Engineer: What surface does this 64-residue minibinder cover on its target, a YbaK/aminoacyl-tRNA synthetase-associated domain-containing protein from Bacillaceae?

Target: MNCSNNRKIEQLNFNIEYRTEFIFIVNDETFECILREIANKSVNIVGILLSRSRNHKNFVRLVPGTTESESKRDLKVVKDALESSNVKFKEETIMAILNIPAGIPGVFSKIYGRLWCNVEVKSFYIGEKDSLFFNVSNIKKATEILKKDNLVQCENDCN

Starting binder: MPPRRLSLFNIIIRLFAAVRSGRVKNSAEEREALSPSEARRLERRFGSLEGAFRFLRRLVRASS

Modelled complex:
Amino acid sequence: MNCSNNRKIEQLNFNIEYRTEFIFIVNDETFECILREIANKSVNIVGILLSRSRNHKNFVRLVPGTTESESKRDLKVVKDALESSNVKFKEETIMAILNIPAGIPGVFSKIYGRLWCNVEVKSFYIGEKDSLFFNVSNIKKATEILKKDNLVQCENDCN
Amino acid sequence: MPPRRLSLFNIIIRLFAAVRSGRVKNSAEEREALSPSEARRLERRFGSLEGAFRFLRRLVRASS
């Protein structure tokens, strides 16, 4: 029901889901092999963060699925690919904010600005269709903060 | 439409990894790394395959 002349562009009713993040360190060759195996079994990646680590290795955060869903089958494919390559990894539950409308200035800043003084933001990155992925210290608290109507920003000292 | 396809995002990630690893070294190998369907999708998005490959090579350079 549309109750108001006040059409808000703000993201007060974010589409929040919990997703599985795989975290691992691999060299370029093994990383390519893992991605090829996942693709050969038709598993999509909705979010990925890759940064260079030491000794020609990459630190990777990888979120299987699509903006529509995560499936147990897809998670097993990723787990099996990592295990078959003898890669140590972690699985963590993260907060995904999906289907963010394009063209809203500062939406990422507003989300982060609400979170950083209330939970530890361990990682933050953008994925497919501008989805946002947050690995945070307290996923339930982060969700509650973002569901509130008022946008209470953490204090900041940007001069 | 057939069962789940890889999204364009995933095609780009896979090709990025192949270029970065050195398994794919030139335009001929970039073309061989793509199915005909994947190539058409990249071409539609970037205007040409050459444009898509140029974007990818720039991305690999920037991430190195």

Analyst: It covers the target helix bearing D28, E32, L35 and A39, the loop around N44, and strand residues including I48 and E128, mainly using its opening loop and first helix. All structures and outcomes here are computed predictions, untested by experiment.

Engineer: In the opening round, how does the binder change A28D stack up against the baseline, our best design so far?

Analyst: Roughly level in predicted binding. Neither side chain makes steady target contact from the binder's second helix, so the baseline stays.

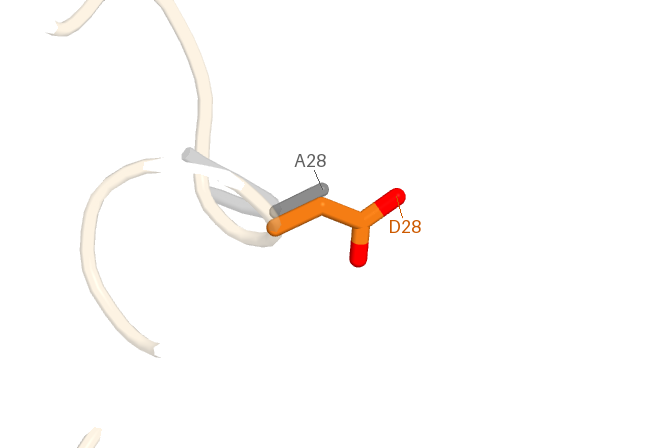
A28D, with no target residue near enough to draw; close-ups show old side chains gray, new ones orange and target residues blue. Throughout, dashed lines are the polar contacts of just the one model drawn; the text goes by what most predictions agree on, which may be fewer bonds.

Engineer: Are R5K and A18V together harmful or helpful?

Analyst: Neither, as modelled, and both are dropped. Position 5 hydrogen-bonds to target N44 through its backbone, which lysine preserves. Valine rests against target E32 as alanine does.

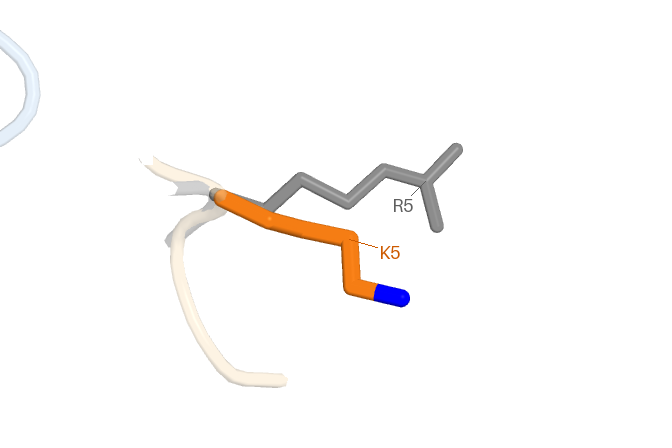
R5K, with no target residue close enough to show.

Engineer: What is your estimate for S7T with R14L?

Analyst: Binding strengthens, by this estimate, and the pair enters the baseline. Threonine keeps serine's hydrogen bonds to target N44 and E128 and adds packing against both. In the first helix, arginine only grazes target A39, whereas leucine packs against L35 and A39, a plausible hydrophobic match. Either change could be responsible.

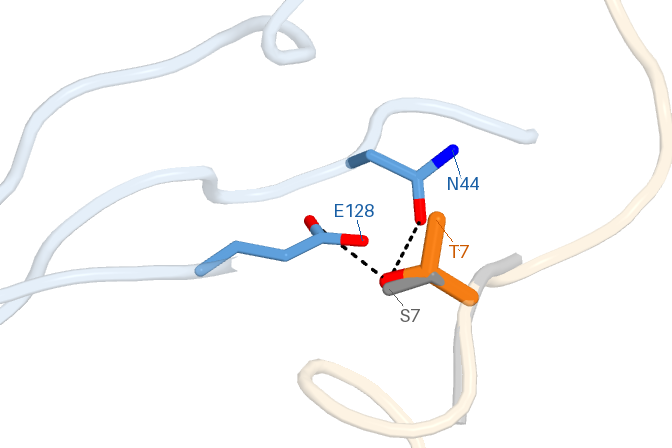
S7T beside target N44 and E128.

Engineer: How does L6W look?

Analyst: Poor; predicted binding deteriorates sharply, so leucine stays. Both residues touch target A39 from the opening loop. The contacts don't explain the drop, though the bulky ring may be hard to accommodate.

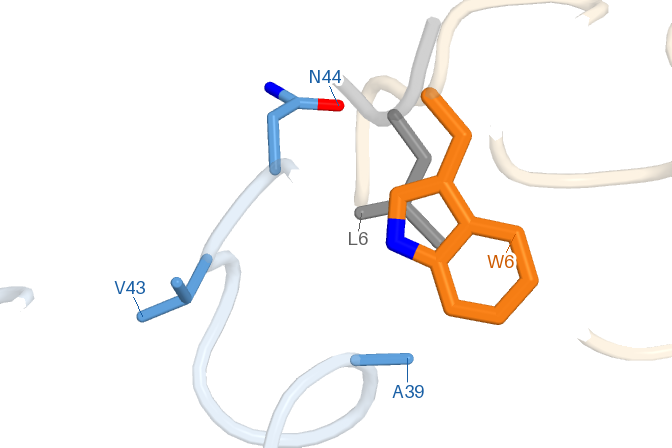
L6W near target A39, V43 and N44.

Engineer: What do L6N and R23H do to affinity?

Analyst: They lower it in the prediction and are discarded. Polar asparagine gives up leucine's packing on target A39. Histidine, in the loop after the first helix, trades arginine's salt bridge to target E32 for a hydrogen bond. Either loss could matter.

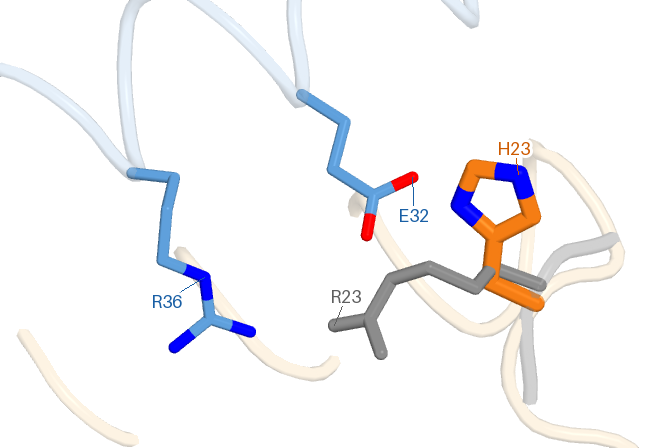
R23H with target E32 and R36.

Engineer: True or false: R23K would favor binding.

Analyst: False; predicted binding is about the same, so arginine stays. Lysine keeps the salt bridge to target E32 and the nearness to like-charged R36, suggesting either positive side chain serves.

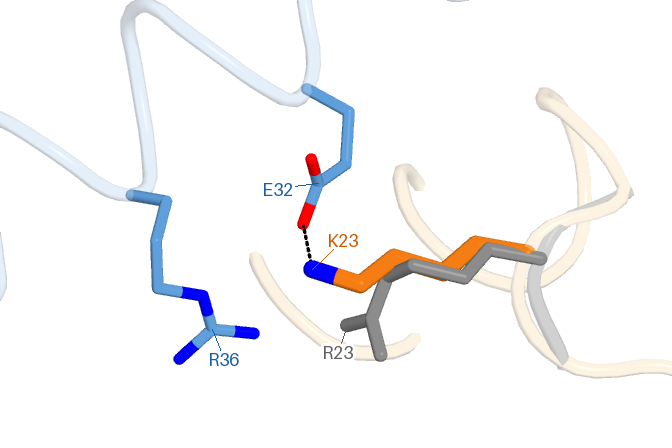
R23K with target E32 and R36.

Engineer: How does N10W compare with the baseline?

Analyst: Roughly level in the model, and it isn't kept. In the first helix, asparagine hydrogen-bonds to target N44 and the I45 backbone. Tryptophan bonds to the V43 backbone instead and spreads onto L35, I38 and A39, while binder L6 loses its packing on A39. Gains and losses may cancel.

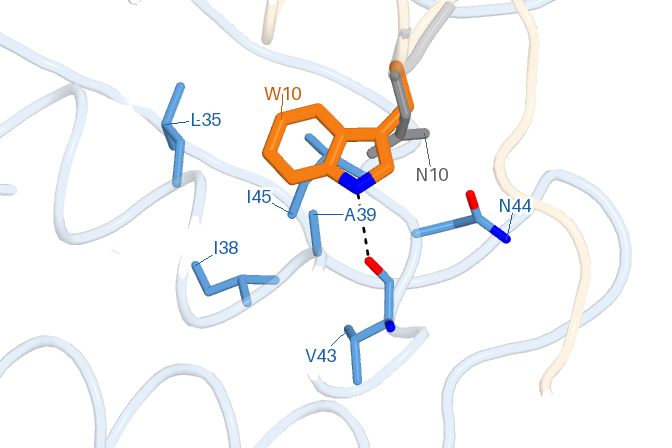
N10W among target L35, I38, A39, V43, N44 and I45.

Engineer: Do P3D and A17R help or harm the complex?

Analyst: The prediction is severe harm, so both are rejected. The variant has no reliable placement, leaving its contacts unknown. Proline only brushes target S42, but alanine sits against target F31 and E32, where a long arginine may not fit. That suspicion isn't tested separately.

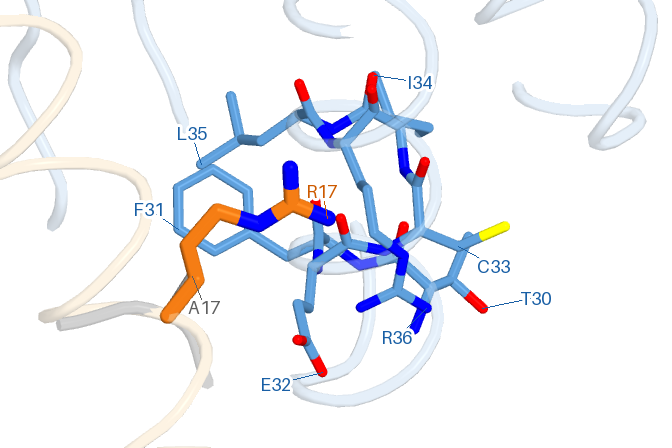
A17R laid onto the earlier design's pose, near target F31, E32 and L35.

Engineer: Would you expect L6F with F9K to strengthen, weaken or preserve binding?

Analyst: Weaken it greatly, by this estimate; the baseline stands. Again no dependable pose emerges. Binder F9 normally lies against target I45, V46, G127 and E128, and charged lysine may replace that broad ring poorly. Extra bulk at position 6 could also contribute.

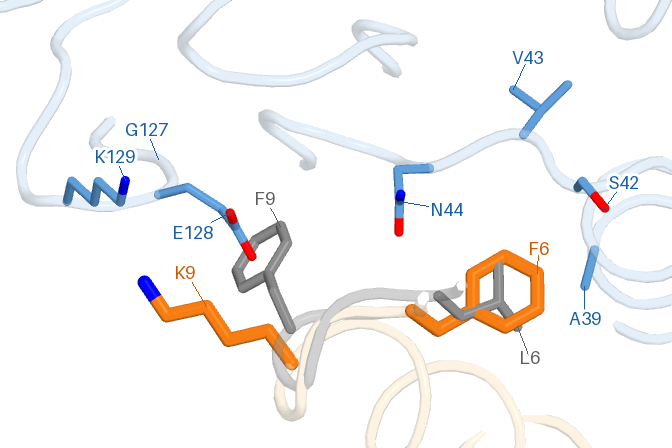
F9K and L6F near target A39, N44, G127 and E128.

Engineer: How does S63M look for binding?

Analyst: Promising: predicted binding improves, and it joins the baseline. Serine, in the binder's fourth helix, hardly reaches target R52. Methionine packs against target L50, as binder F16 now does too. Covering that hydrophobic strand residue probably explains the gain.

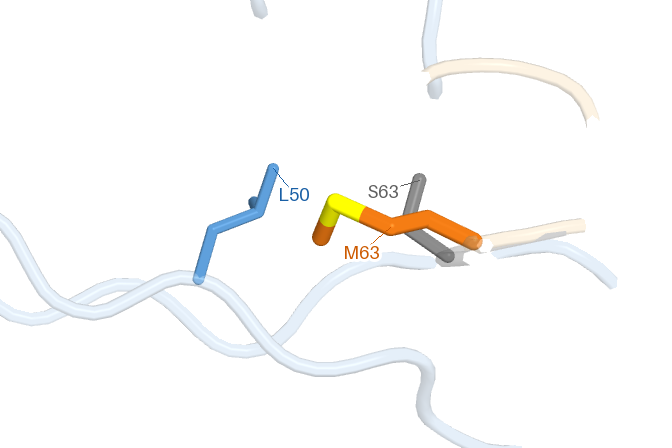
S63M beside target L50.

Engineer: What happens to affinity with T7S and M63D?

Analyst: It is predicted to fall, so neither is kept. Serine retains the hydrogen bonds but loses threonine's packing on target E128. Charged aspartate abandons target L50 and merely skims R52. Both remove packing, and their shares can't be separated.

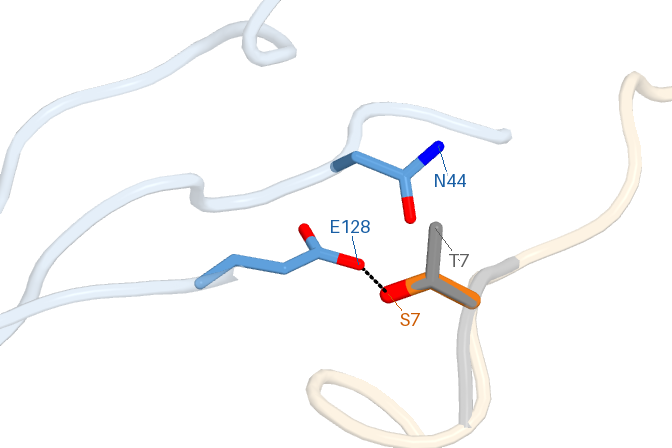
T7S beside target N44 and E128.

Engineer: True or false: I13V would favor binding.

Analyst: False; it is predicted to disfavor binding, so isoleucine stays. Both touch target I48 from the first helix, but the shorter valine may fill the space less well. Binder M63 also loses contact with target L50.

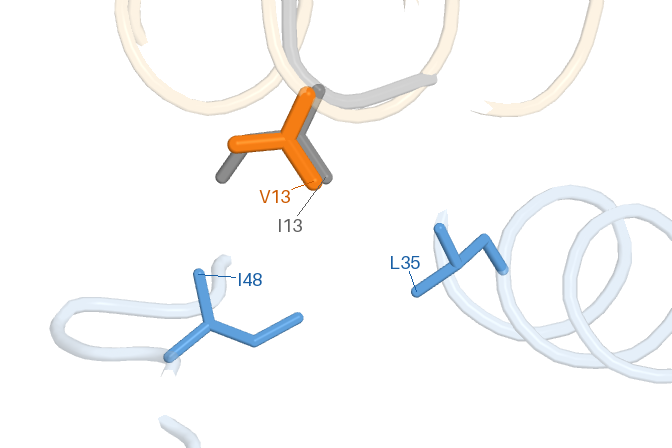
I13V near target L35 and I48.

Engineer: Where does N10S with S64N stand against the baseline?

Analyst: Ahead of it in predicted binding, and both are carried forward. Serine keeps asparagine's hydrogen bonds to target N44 and the I45 backbone. Binder T7 gains contact with N44 but loses its hydrogen bond to target E128. Position 64 scarcely touches target R52 either way. The smaller serine may let its neighbors settle closer, though neither change is isolated.

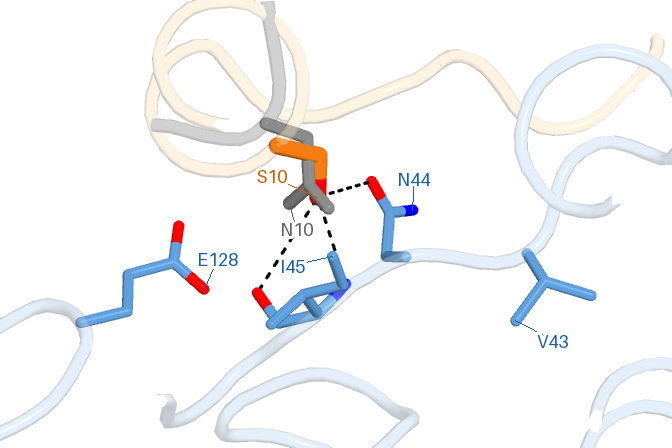
N10S among target V43, N44, I45 and E128.

Engineer: Are L14V and R20I harmful or helpful?

Analyst: Harmful, as computed, and both are dropped. Valine keeps target L35 but loses leucine's contact with R36. At the first helix's far end, isoleucine packs on target D28 and F31 but forfeits arginine's salt bridge to D28 and hydrogen bond to N58. New packing apparently can't offset the combined losses.

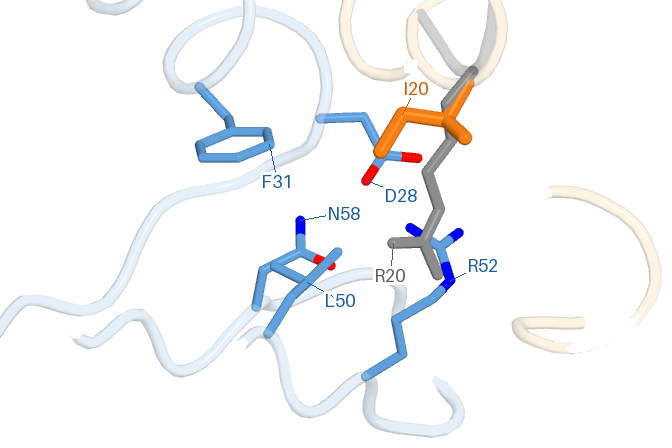
R20I among target D28, F31, L50, R52 and N58.

Engineer: What is your best estimate for L6Q with F9L?

Analyst: Binding weakens greatly, by this estimate, so the baseline holds. Glutamine loses leucine's packing on target A39 and S42. At position 9, leucine keeps target V46 and E128, adding a backbone hydrogen bond to the latter, but misses I45, I48 and G127. Lost hydrophobic coverage at either position may be responsible.

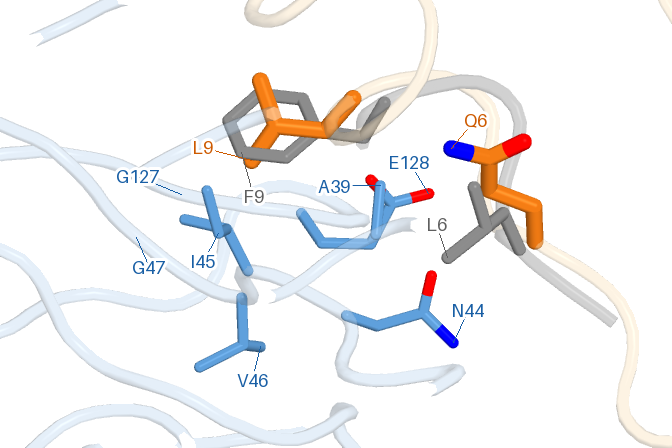
F9L and L6Q near target A39, I45, V46, G127 and E128.

Engineer: How do A18V and R23Y look?

Analyst: Poor; modelled binding deteriorates sharply, and both are discarded. Valine still touches target E32, but tyrosine loses arginine's salt bridge there and makes no lasting target contact. A18V is tolerated alongside R5K, so tyrosine is the likelier cause.

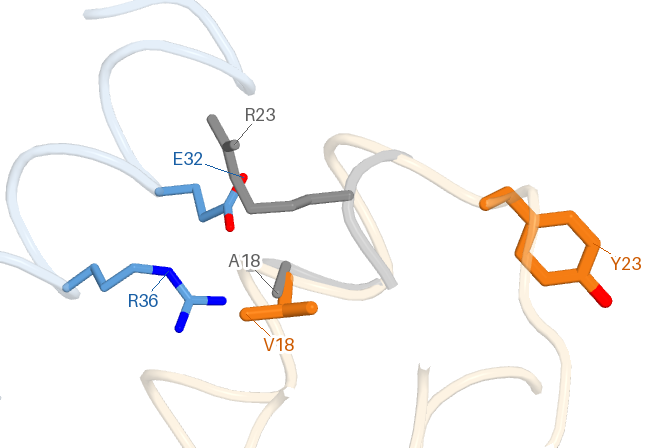
R23Y and A18V near target E32 and R36, with the old binder laid onto the new pose.

Engineer: Which design is best overall?

Analyst: The one carrying S7T, N10S, R14L, S63M and S64N. It is predicted to bind far better than the start, with a confidently modelled interface.

Final binder: MPPRRLTLFSIIILLFAAVRSGRVKNSAEEREALSPSEARRLERRFGSLEGAFRFLRRLVRAMN

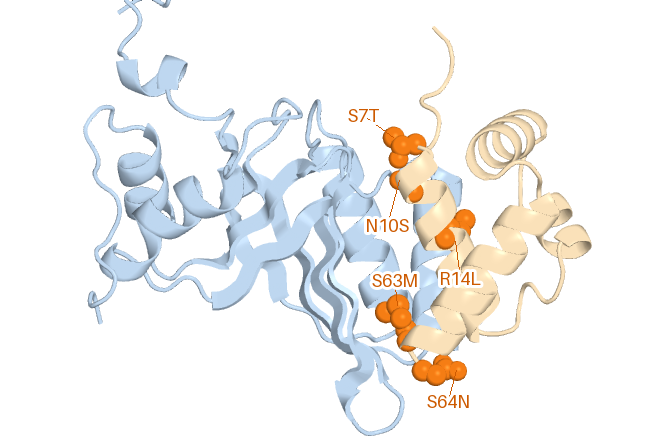
The final complex, target pale blue and binder pale orange, with side chains that differ from the start as orange spheres.

Engineer: So what does this target want from a binder?

Analyst: The predictions favor hydrophobic coverage: binder L6 on target A39, F9 across I45, V46 and I48, I13 on I48, L14 on L35, and M63 on L50. They favor small hydroxyl-bearing residues at binder positions 7 and 10, hydrogen-bonding around target N44. The best design also pairs positive side chains with target acids: R4 with D74, R20 with D28, and R23 with E32, where lysine does about as well.

The clearest things to avoid are tryptophan at binder position 6 and valine at 13. On less certain evidence from paired changes, the predictions also discourage polar residues at 6, losing the ring at 9, a large residue at 17, aspartate at 63, and removing the positive charge at 20 or 23.